Q: The target is a thioredoxin domain-containing protein from Bacilli.

Target sequence: MEPFKELPNMNEIEAFVLNHKLAFLFISKPNCSVCHSLLPQIKTVMKQYPQIKTGQVNTDHVPEIAGRYNIFTVPVLILFYQGKEYLREARFVPIAPFNEKIKRIVDGVNN

Starting minibinder: NKKYSDSELTKLLAKYMRKQGIANIDLDSPENYDKMIDYFKRKIKEVGDKDPKELFLYKQFLEFFKKEKEQLKKFLAQ

Computed backbone of the complex, before any changes:
């Protein structure tokens, strides 16, 4: 499975969220400096959690995602557990607290 | 008077802005944060004491955009 594979439409996004125990979405657009700065840092964090399946969504390709997941700016990061939203971060994401939140969820799932 | 987390506020803002037909705001510019700040200052003035729940929510939206503007300025300065 390729990390952060682009999910090209809403059907594939919904299937991705429902078919993985832990699913993570990085939602962005190409013309977004904050997104470009954040993505490499998020990739580094998520390497620590191979049990989390990761995908990315380009909102220019999937504009309906904004209504489906209540998004008005990018980037947005959403972690799903068994299809339910457990963590959401938006725009300016401090990495150390983000990692701590992910770790708590992963630790809770493993126990 | 419920105080929302930042995560909750972003979802509420998304719903609110869609209802108002506010779309395609470029938030990579501090000037567009000022437009949203001014928008919610006006909404606070319009609502006044008529609806305390709505007033408290608009104040939280206002503070959210002020905080996000400062975060953008820090991002651009690095």
């Amino acid at each position: 499975m390729e990390p952060f594979k682009e999910l090209p439409n809403m059907n594939e996004i919904e299937a991705f969220v429902l078919n993985h125990k832990l699913a993570f979405l990085f939602i962005s657009k190409p013309n977004c400096s904050v997104c470009h700065s954040l993505l490499p840092q998020i990739k580094t964090v998520m390497k620590q959690y191979p049990q989390i399946k990761t995908g990315q969504v380009n909102t220019d390709h999937v504009p309906e995602i904004a209504g489906r997941y209540n998004i008005f700016t990018v980037p947005v990061l959403i972690l799903f557990y068994q299809g339910k939203e457990y963590l959401r971060e938006a725009r300016f994401v401090p990495i150390a607290p983000f990692n701590e939140k992910i770790k708590r969820i992963v630790d809770g799932v493993n126990n | 008077n419920k105080k929302y987390s930042d995560s909750e506020l972003t979802k509420l803002l998304a719903k609110y802005m869609r209802k108002q037909g506010i779309a395609n705001i470029d938030l990579d510019s501090p000037e567009n944060y000022d437009k949203m700040i001014d928008y919610f200052k006006r909404k606070i003035k319009e609502v006044g004491d008529k609806d305390p729940k709505e007033l408290f929510l608009y104040k939280q939206f206002l503070e959210f955009f002020k905080k996000e503007k400062e975060q953008l300025k820090k991002f651009l300065a690095q």

A: All structures and binding effects here are computed estimates, untested by experiment.

Q: Is the binder variant Thr10Trp, Ala14Gly, Leu72Gln a gain or a loss for binding?

A: A predicted gain, so it becomes the template. On helix 1, Thr10 only grazes the target, whereas Trp10 packs against target Phe72, Thr73, Ala90 and Arg91 and hydrogen-bonds to Ala90's backbone. Gly14 gives up most of alanine's packing. On helix 3, Gln72 keeps leucine's contact with target Phe92 and adds a hydrogen bond to Arg91. The broad ring and new polar bonds plausibly share the credit.

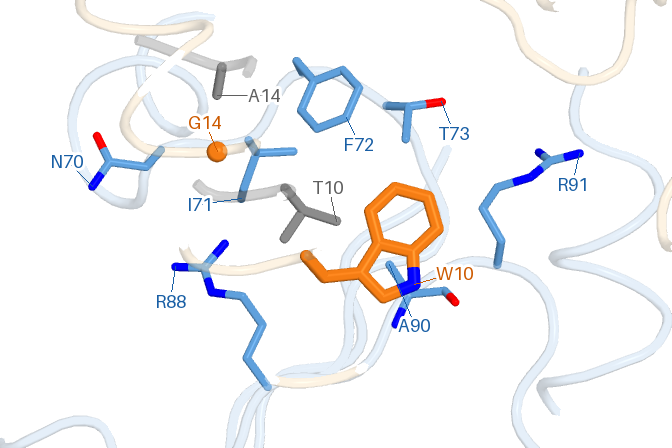
Thr10Trp and Ala14Gly near target Phe72, Ala90 and Arg91, with old side chains gray, new ones orange and target residues blue. Only one of the repeated predictions is pictured each time, with dashes for its possible hydrogen bonds; the discussion ignores those that don't recur across predictions.

Q: Is Lys15Thr, Arg18Gln, Gln71Tyr likely to strengthen binding?

A: No, it is predicted to weaken it. Position 15 still brushes target Asn70, position 18 still bonds to Gly67's backbone, and position 71 still meets Phe92, so the contacts don't explain the loss.

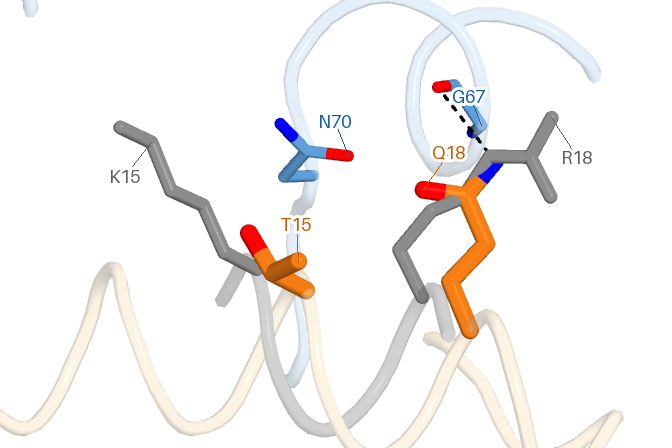
Arg18Gln and Lys15Thr beside target Gly67 and Asn70.

Q: Does Met17Ala, Asn24Val, Gln71Glu, Leu76Lys hurt binding?

A: No, it is predicted to help, and this is the new template. In the binder's loop, Val24 trades asparagine's backbone bond with target Phe72 for packing on Thr73. Ala17 and Glu71 retain contact with target Phe72 and Phe92 respectively, and position 76 stays clear. Binder Lys11 also forms a salt bridge with target Glu85. No single mutation can be credited.

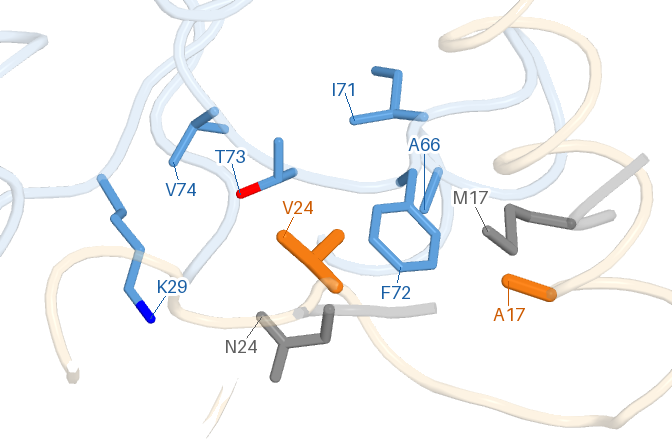
Asn24Val and Met17Ala near target Phe72 and Thr73.

Q: Is Arg18Tyr, Ala23Pro, Phe64Leu worth pursuing?

A: Not for binding, which is predicted to be about unchanged, so the template stays. Tyr18 loses arginine's hydrogen bonds to the backbone of target Ala66 and Ile71 but still packs on Gly67, suggesting those bonds are dispensable. Positions 23 and 64 have no lasting target contact either way.

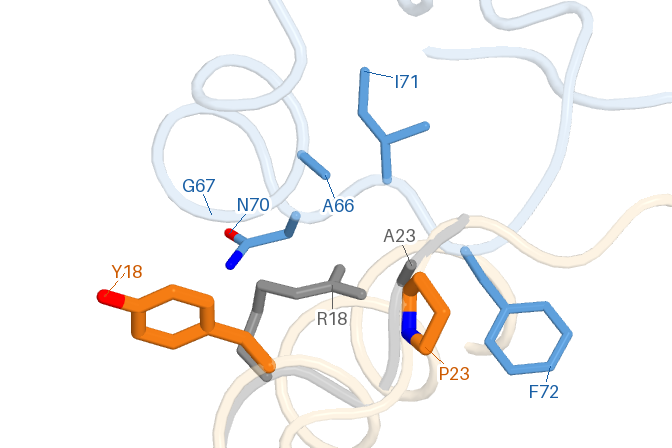
Arg18Tyr and Ala23Pro, with target Ala66, Gly67 and Ile71.

Q: Would Leu13Ala, Arg18Tyr, Pro52Lys hurt the binder's grip?

A: No, modeled binding holds about steady, and the template is kept. Ala13 reaches target Phe72 as leucine does, so bulk seems unnecessary there. Tyr18 again rests on target Gly67, and position 52 is off the interface.

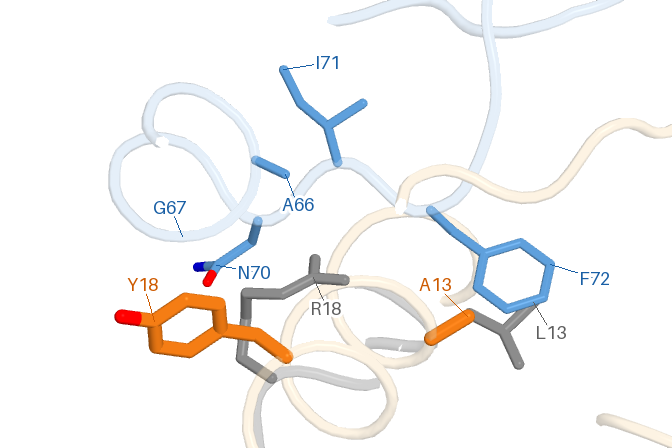
Arg18Tyr and Leu13Ala near target Gly67 and Phe72.

Q: Is Lys11Met, Leu13Met, Glu71Leu, Lys76Phe a gain or a loss?

A: A large predicted loss. Met11 still packs on target Arg88 and removes a like-charge pairing with it, but forfeits the salt bridge to Glu85, which may matter more. Met13 and Leu71 keep the old contacts, and Phe76 adds one with target Ser33 to no evident benefit.

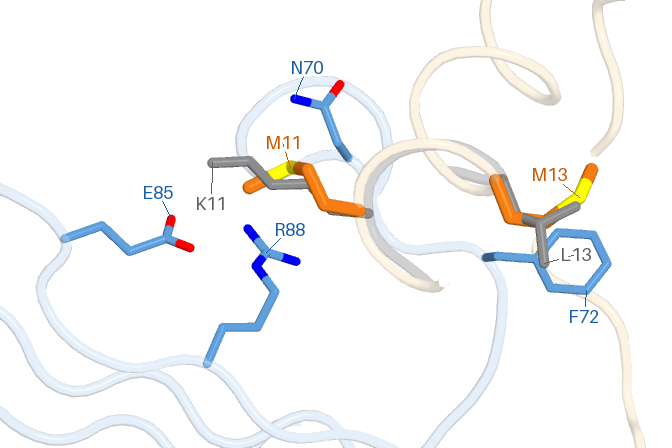
Lys11Met and Leu13Met with target Phe72, Glu85 and Arg88.

Q: Is Gly14Thr, Phe65Val, Gln72Val likely to strengthen binding?

A: No, it is predicted to be far weaker, with no reliable bound structure. Branched threonine may crowd target Asn70, Ile71 and Phe72, which glycine only skims. The valines would shrink the ring that meets target Phe72 and remove the amide that bonds to Arg91.

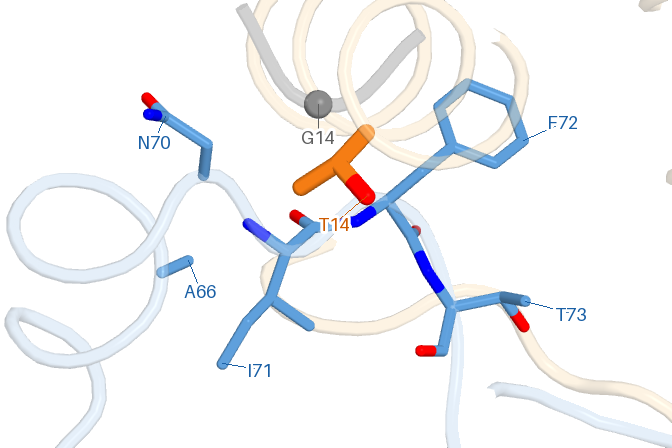
Gly14Thr overlaid on the template's pose, near target Asn70, Ile71 and Phe72.

Q: Does Lys11Ser, Leu27Ile, Gln72Met, Phe75Ile hurt binding?

A: Yes, badly in the prediction, which finds no dependable binding position. In the template, Phe75 spans target Ser33, Val34, Ser37 and Phe92, a patch isoleucine may not cover. The side-chain bonds to target Glu85 and Arg91 from positions 11 and 72 would also go, and Ile27 reshapes a contact with Thr73.

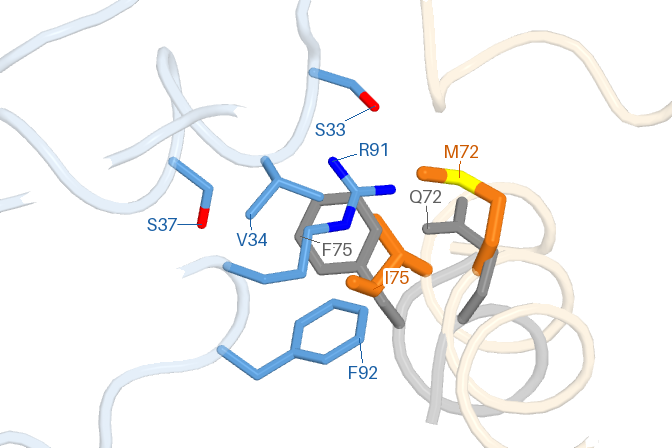
Phe75Ile and Gln72Met by target Ser33, Val34, Ser37, Arg91 and Phe92.

Q: Is Leu13Ile, Phe65Tyr, Gln72Phe worth pursuing?

A: No, it is expected to bind far worse. The new ring at binder position 72 packs on target Val34 and Phe92 but loses the hydrogen bond to Arg91. Ile13 still meets target Phe72, but Tyr65 hardly does and binder Trp10 loses it. Looser packing around that ring may contribute.

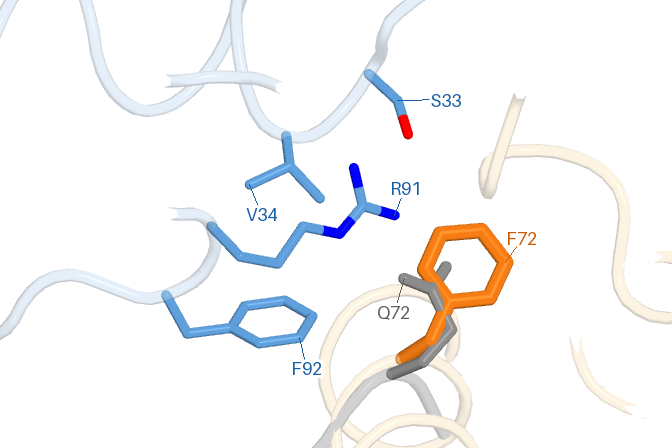
Gln72Phe near target Val34, Arg91 and Phe92.

Q: Would Asp28Ser, Glu68Lys, Glu71Arg hurt the grip?

A: Yes, predicted binding drops sharply and the complex becomes uncertain. The loop's Asp28 packs on target Cys32, hydrogen-bonds to Ser33 and forms a salt bridge with Arg91. Serine cannot supply that charge, and turning two helix 3 acids into bases may repel the same arginine.

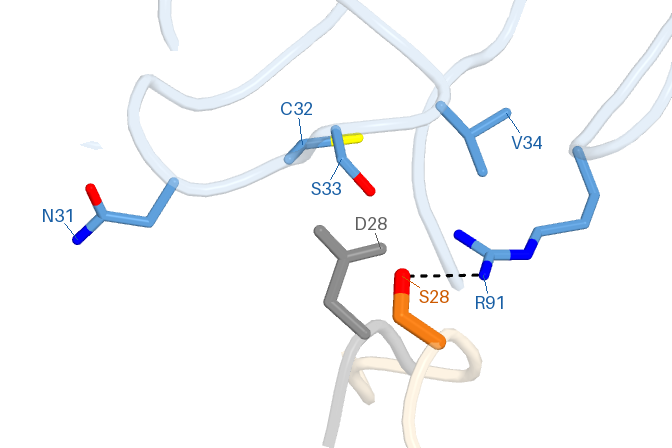
Asp28Ser beside target Cys32, Ser33 and Arg91.

Q: Is Leu27Asp, Glu71Leu, Phe75Leu a gain or a loss?

A: A large computed loss, without a trustworthy pose. Asp27 puts a charge where leucine packs on target Thr73, which could be costly to bury. Leu71 removes an acid beside target Phe92, and Leu75 offers less surface than the ring it replaces.

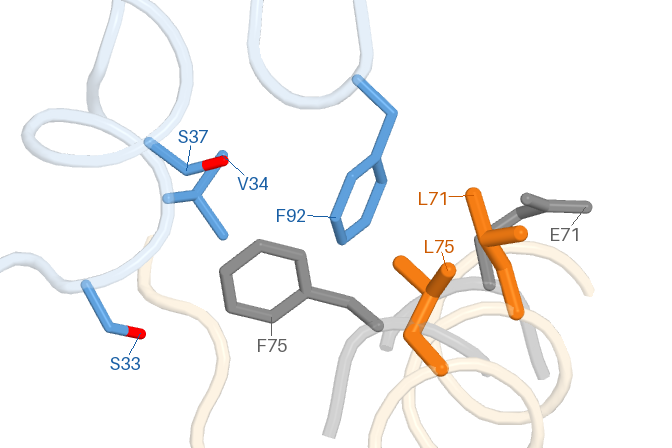
Phe75Leu and Glu71Leu overlaid on the template's pose, by target Ser33, Val34, Ser37 and Phe92.

Q: Is Ser7Tyr, Lys11Gln, Leu27Glu, Gln72Ile likely to strengthen binding?

A: No, the prediction is much weaker, with no convincing complex. The mutations replace Ser7, which bonds to target Arg88's backbone, remove the partners of target Glu85 and Arg91 at positions 11 and 72, and again charge position 27. Any of these could be responsible.

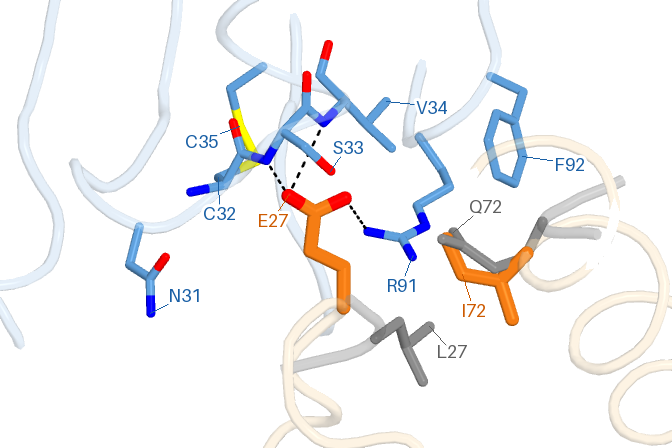
Leu27Glu and Gln72Ile near target Cys32, Val34, Arg91 and Phe92.

Q: Does Leu13Asp, Gly14Ala, Arg18Asn hurt binding?

A: Yes, it is predicted to hurt greatly, leaving the binder's placement unresolved. Asp13 is a plausible cause, since it sets a charge against target Phe72. The starting design accommodates Ala14, and arginine's backbone bonds from position 18 appear dispensable, though neither mutation is cleared.

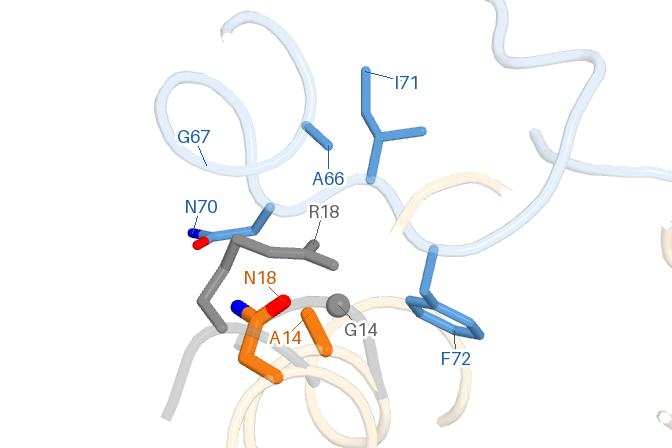
Arg18Asn and Gly14Ala near target Ala66, Gly67, Ile71 and Phe72.

Q: Is Lys11Arg, Asp28Tyr, Tyr33Phe worth pursuing?

A: No, modeled binding is far worse and no pose is credible. Tyr28 replaces the small acid linking target Ser33 and Arg91 with a bulky neutral ring, the likeliest problem. Arg11 keeps its charge, and binder Tyr33 has only a glancing contact with target Arg91 and Phe92 to lose.

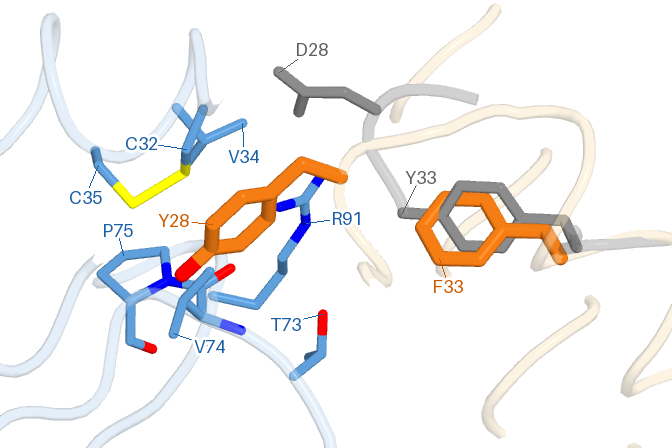
Asp28Tyr and Tyr33Phe overlaid on the template's pose, near target Cys32, Val34 and Arg91.

Q: Would Lys11Arg, Glu71Met, Gln72Ile hurt the grip?

A: Yes, it is expected to weaken it greatly. Arg11 preserves lysine's contacts, including the bridge to target Glu85. Met71 and Ile72 both pack on target Phe92, but the hydrogen bond from position 72 to Arg91 disappears. Although binder Tyr33 gains one, this end of helix 3 seems to need polarity.

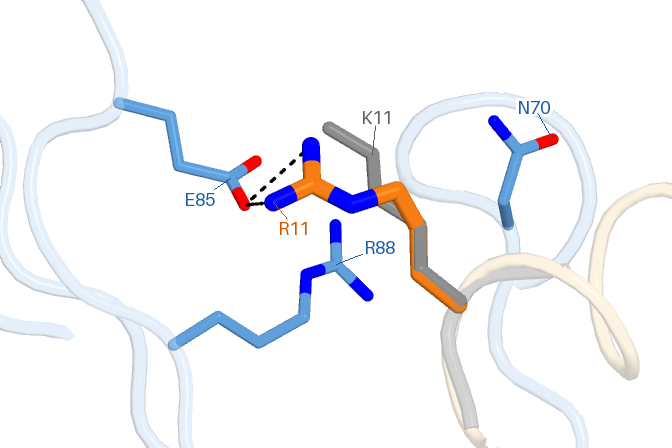
Lys11Arg beside target Glu85 and Arg88.

Q: Is Leu13Tyr, Ile25Ala, Leu27Ile, Glu68Met a gain or a loss?

A: A large predicted loss. Tyr13 and Ala25 both lose target Phe72, and the loop's backbone bonds from position 25 to Phe72 and Thr73 vanish. Ile27 still packs on target Thr73 but loses its backbone bond to Arg91. Met68's packing on target Phe92 apparently cannot offset the loosened loop.

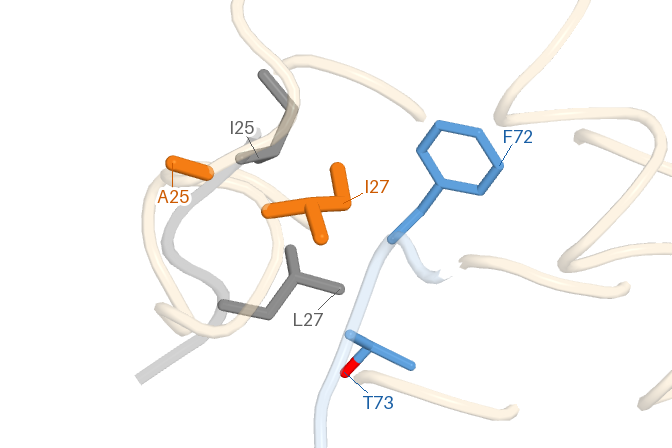
Leu27Ile and Ile25Ala by target Phe72 and Thr73, with the template overlaid on the variant's pose.

Q: Is Arg18Tyr, Ile22Met, Tyr58Phe likely to strengthen binding?

A: Yes, the prediction improves, and it becomes the template. Tyr18 again gives up arginine's backbone bonds while packing on target Gly67, and positions 22 and 58 make no persistent target contact. Arg18Tyr also appears in two neutral variants, so the contacts don't explain this gain.

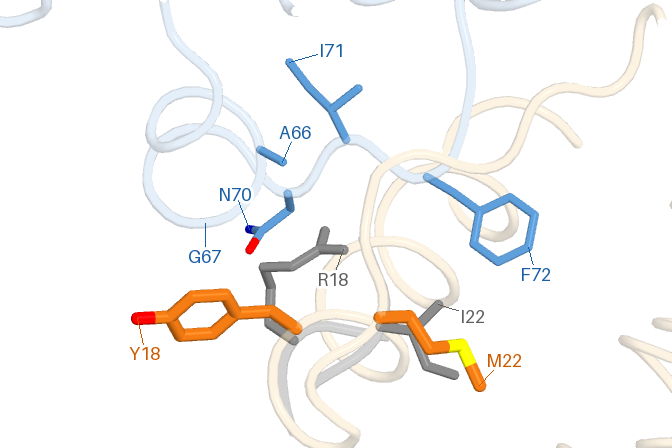
Arg18Tyr and Ile22Met, with target Ala66, Gly67 and Ile71.

Q: Which design is best overall?

A: That last template, with a confidently modeled interface and far better predicted binding than the start. It carries Thr10Trp, Ala14Gly, Met17Ala, Arg18Tyr, Ile22Met, Asn24Val, Tyr58Phe, Gln71Glu, Leu72Gln and Leu76Lys.

Final sequence: NKKYSDSELWKLLGKYAYKQGMAVIDLDSPENYDKMIDYFKRKIKEVGDKDPKELFLFKQFLEFFKKEKEEQKKFKAQ

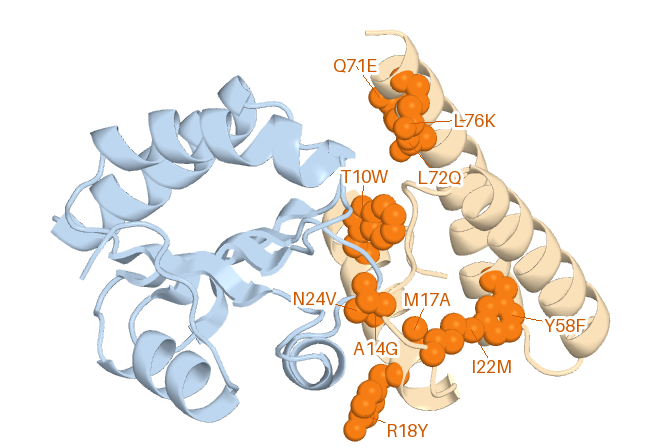
The final complex, with the target pale blue, the binder pale orange and side chains that differ from the start as orange spheres.

Q: What does this target want from a binder?

A: The predictions favor nonpolar packing around target Phe72 and Thr73, from binder Trp10, Leu13, Ala17, Val24, Ile25, Leu27 and Phe65, with a small residue at 14 and loop backbone bonds from 25 and 27. They favor an aromatic ring at 75 across target Ser33, Val34, Ser37 and Phe92. They also favor polar partners: binder Asp28 and Gln72 for target Arg91, Lys11 for Glu85, and Glu71 at the edge of Phe92.

They disfavor acids at binder positions 13 and 27, bases at 68 and 71, losing the acid at 28, shrinking 25, 65 or 75, and making 71 or 72 hydrophobic. Because mutations always come in groups, each preference is an inference.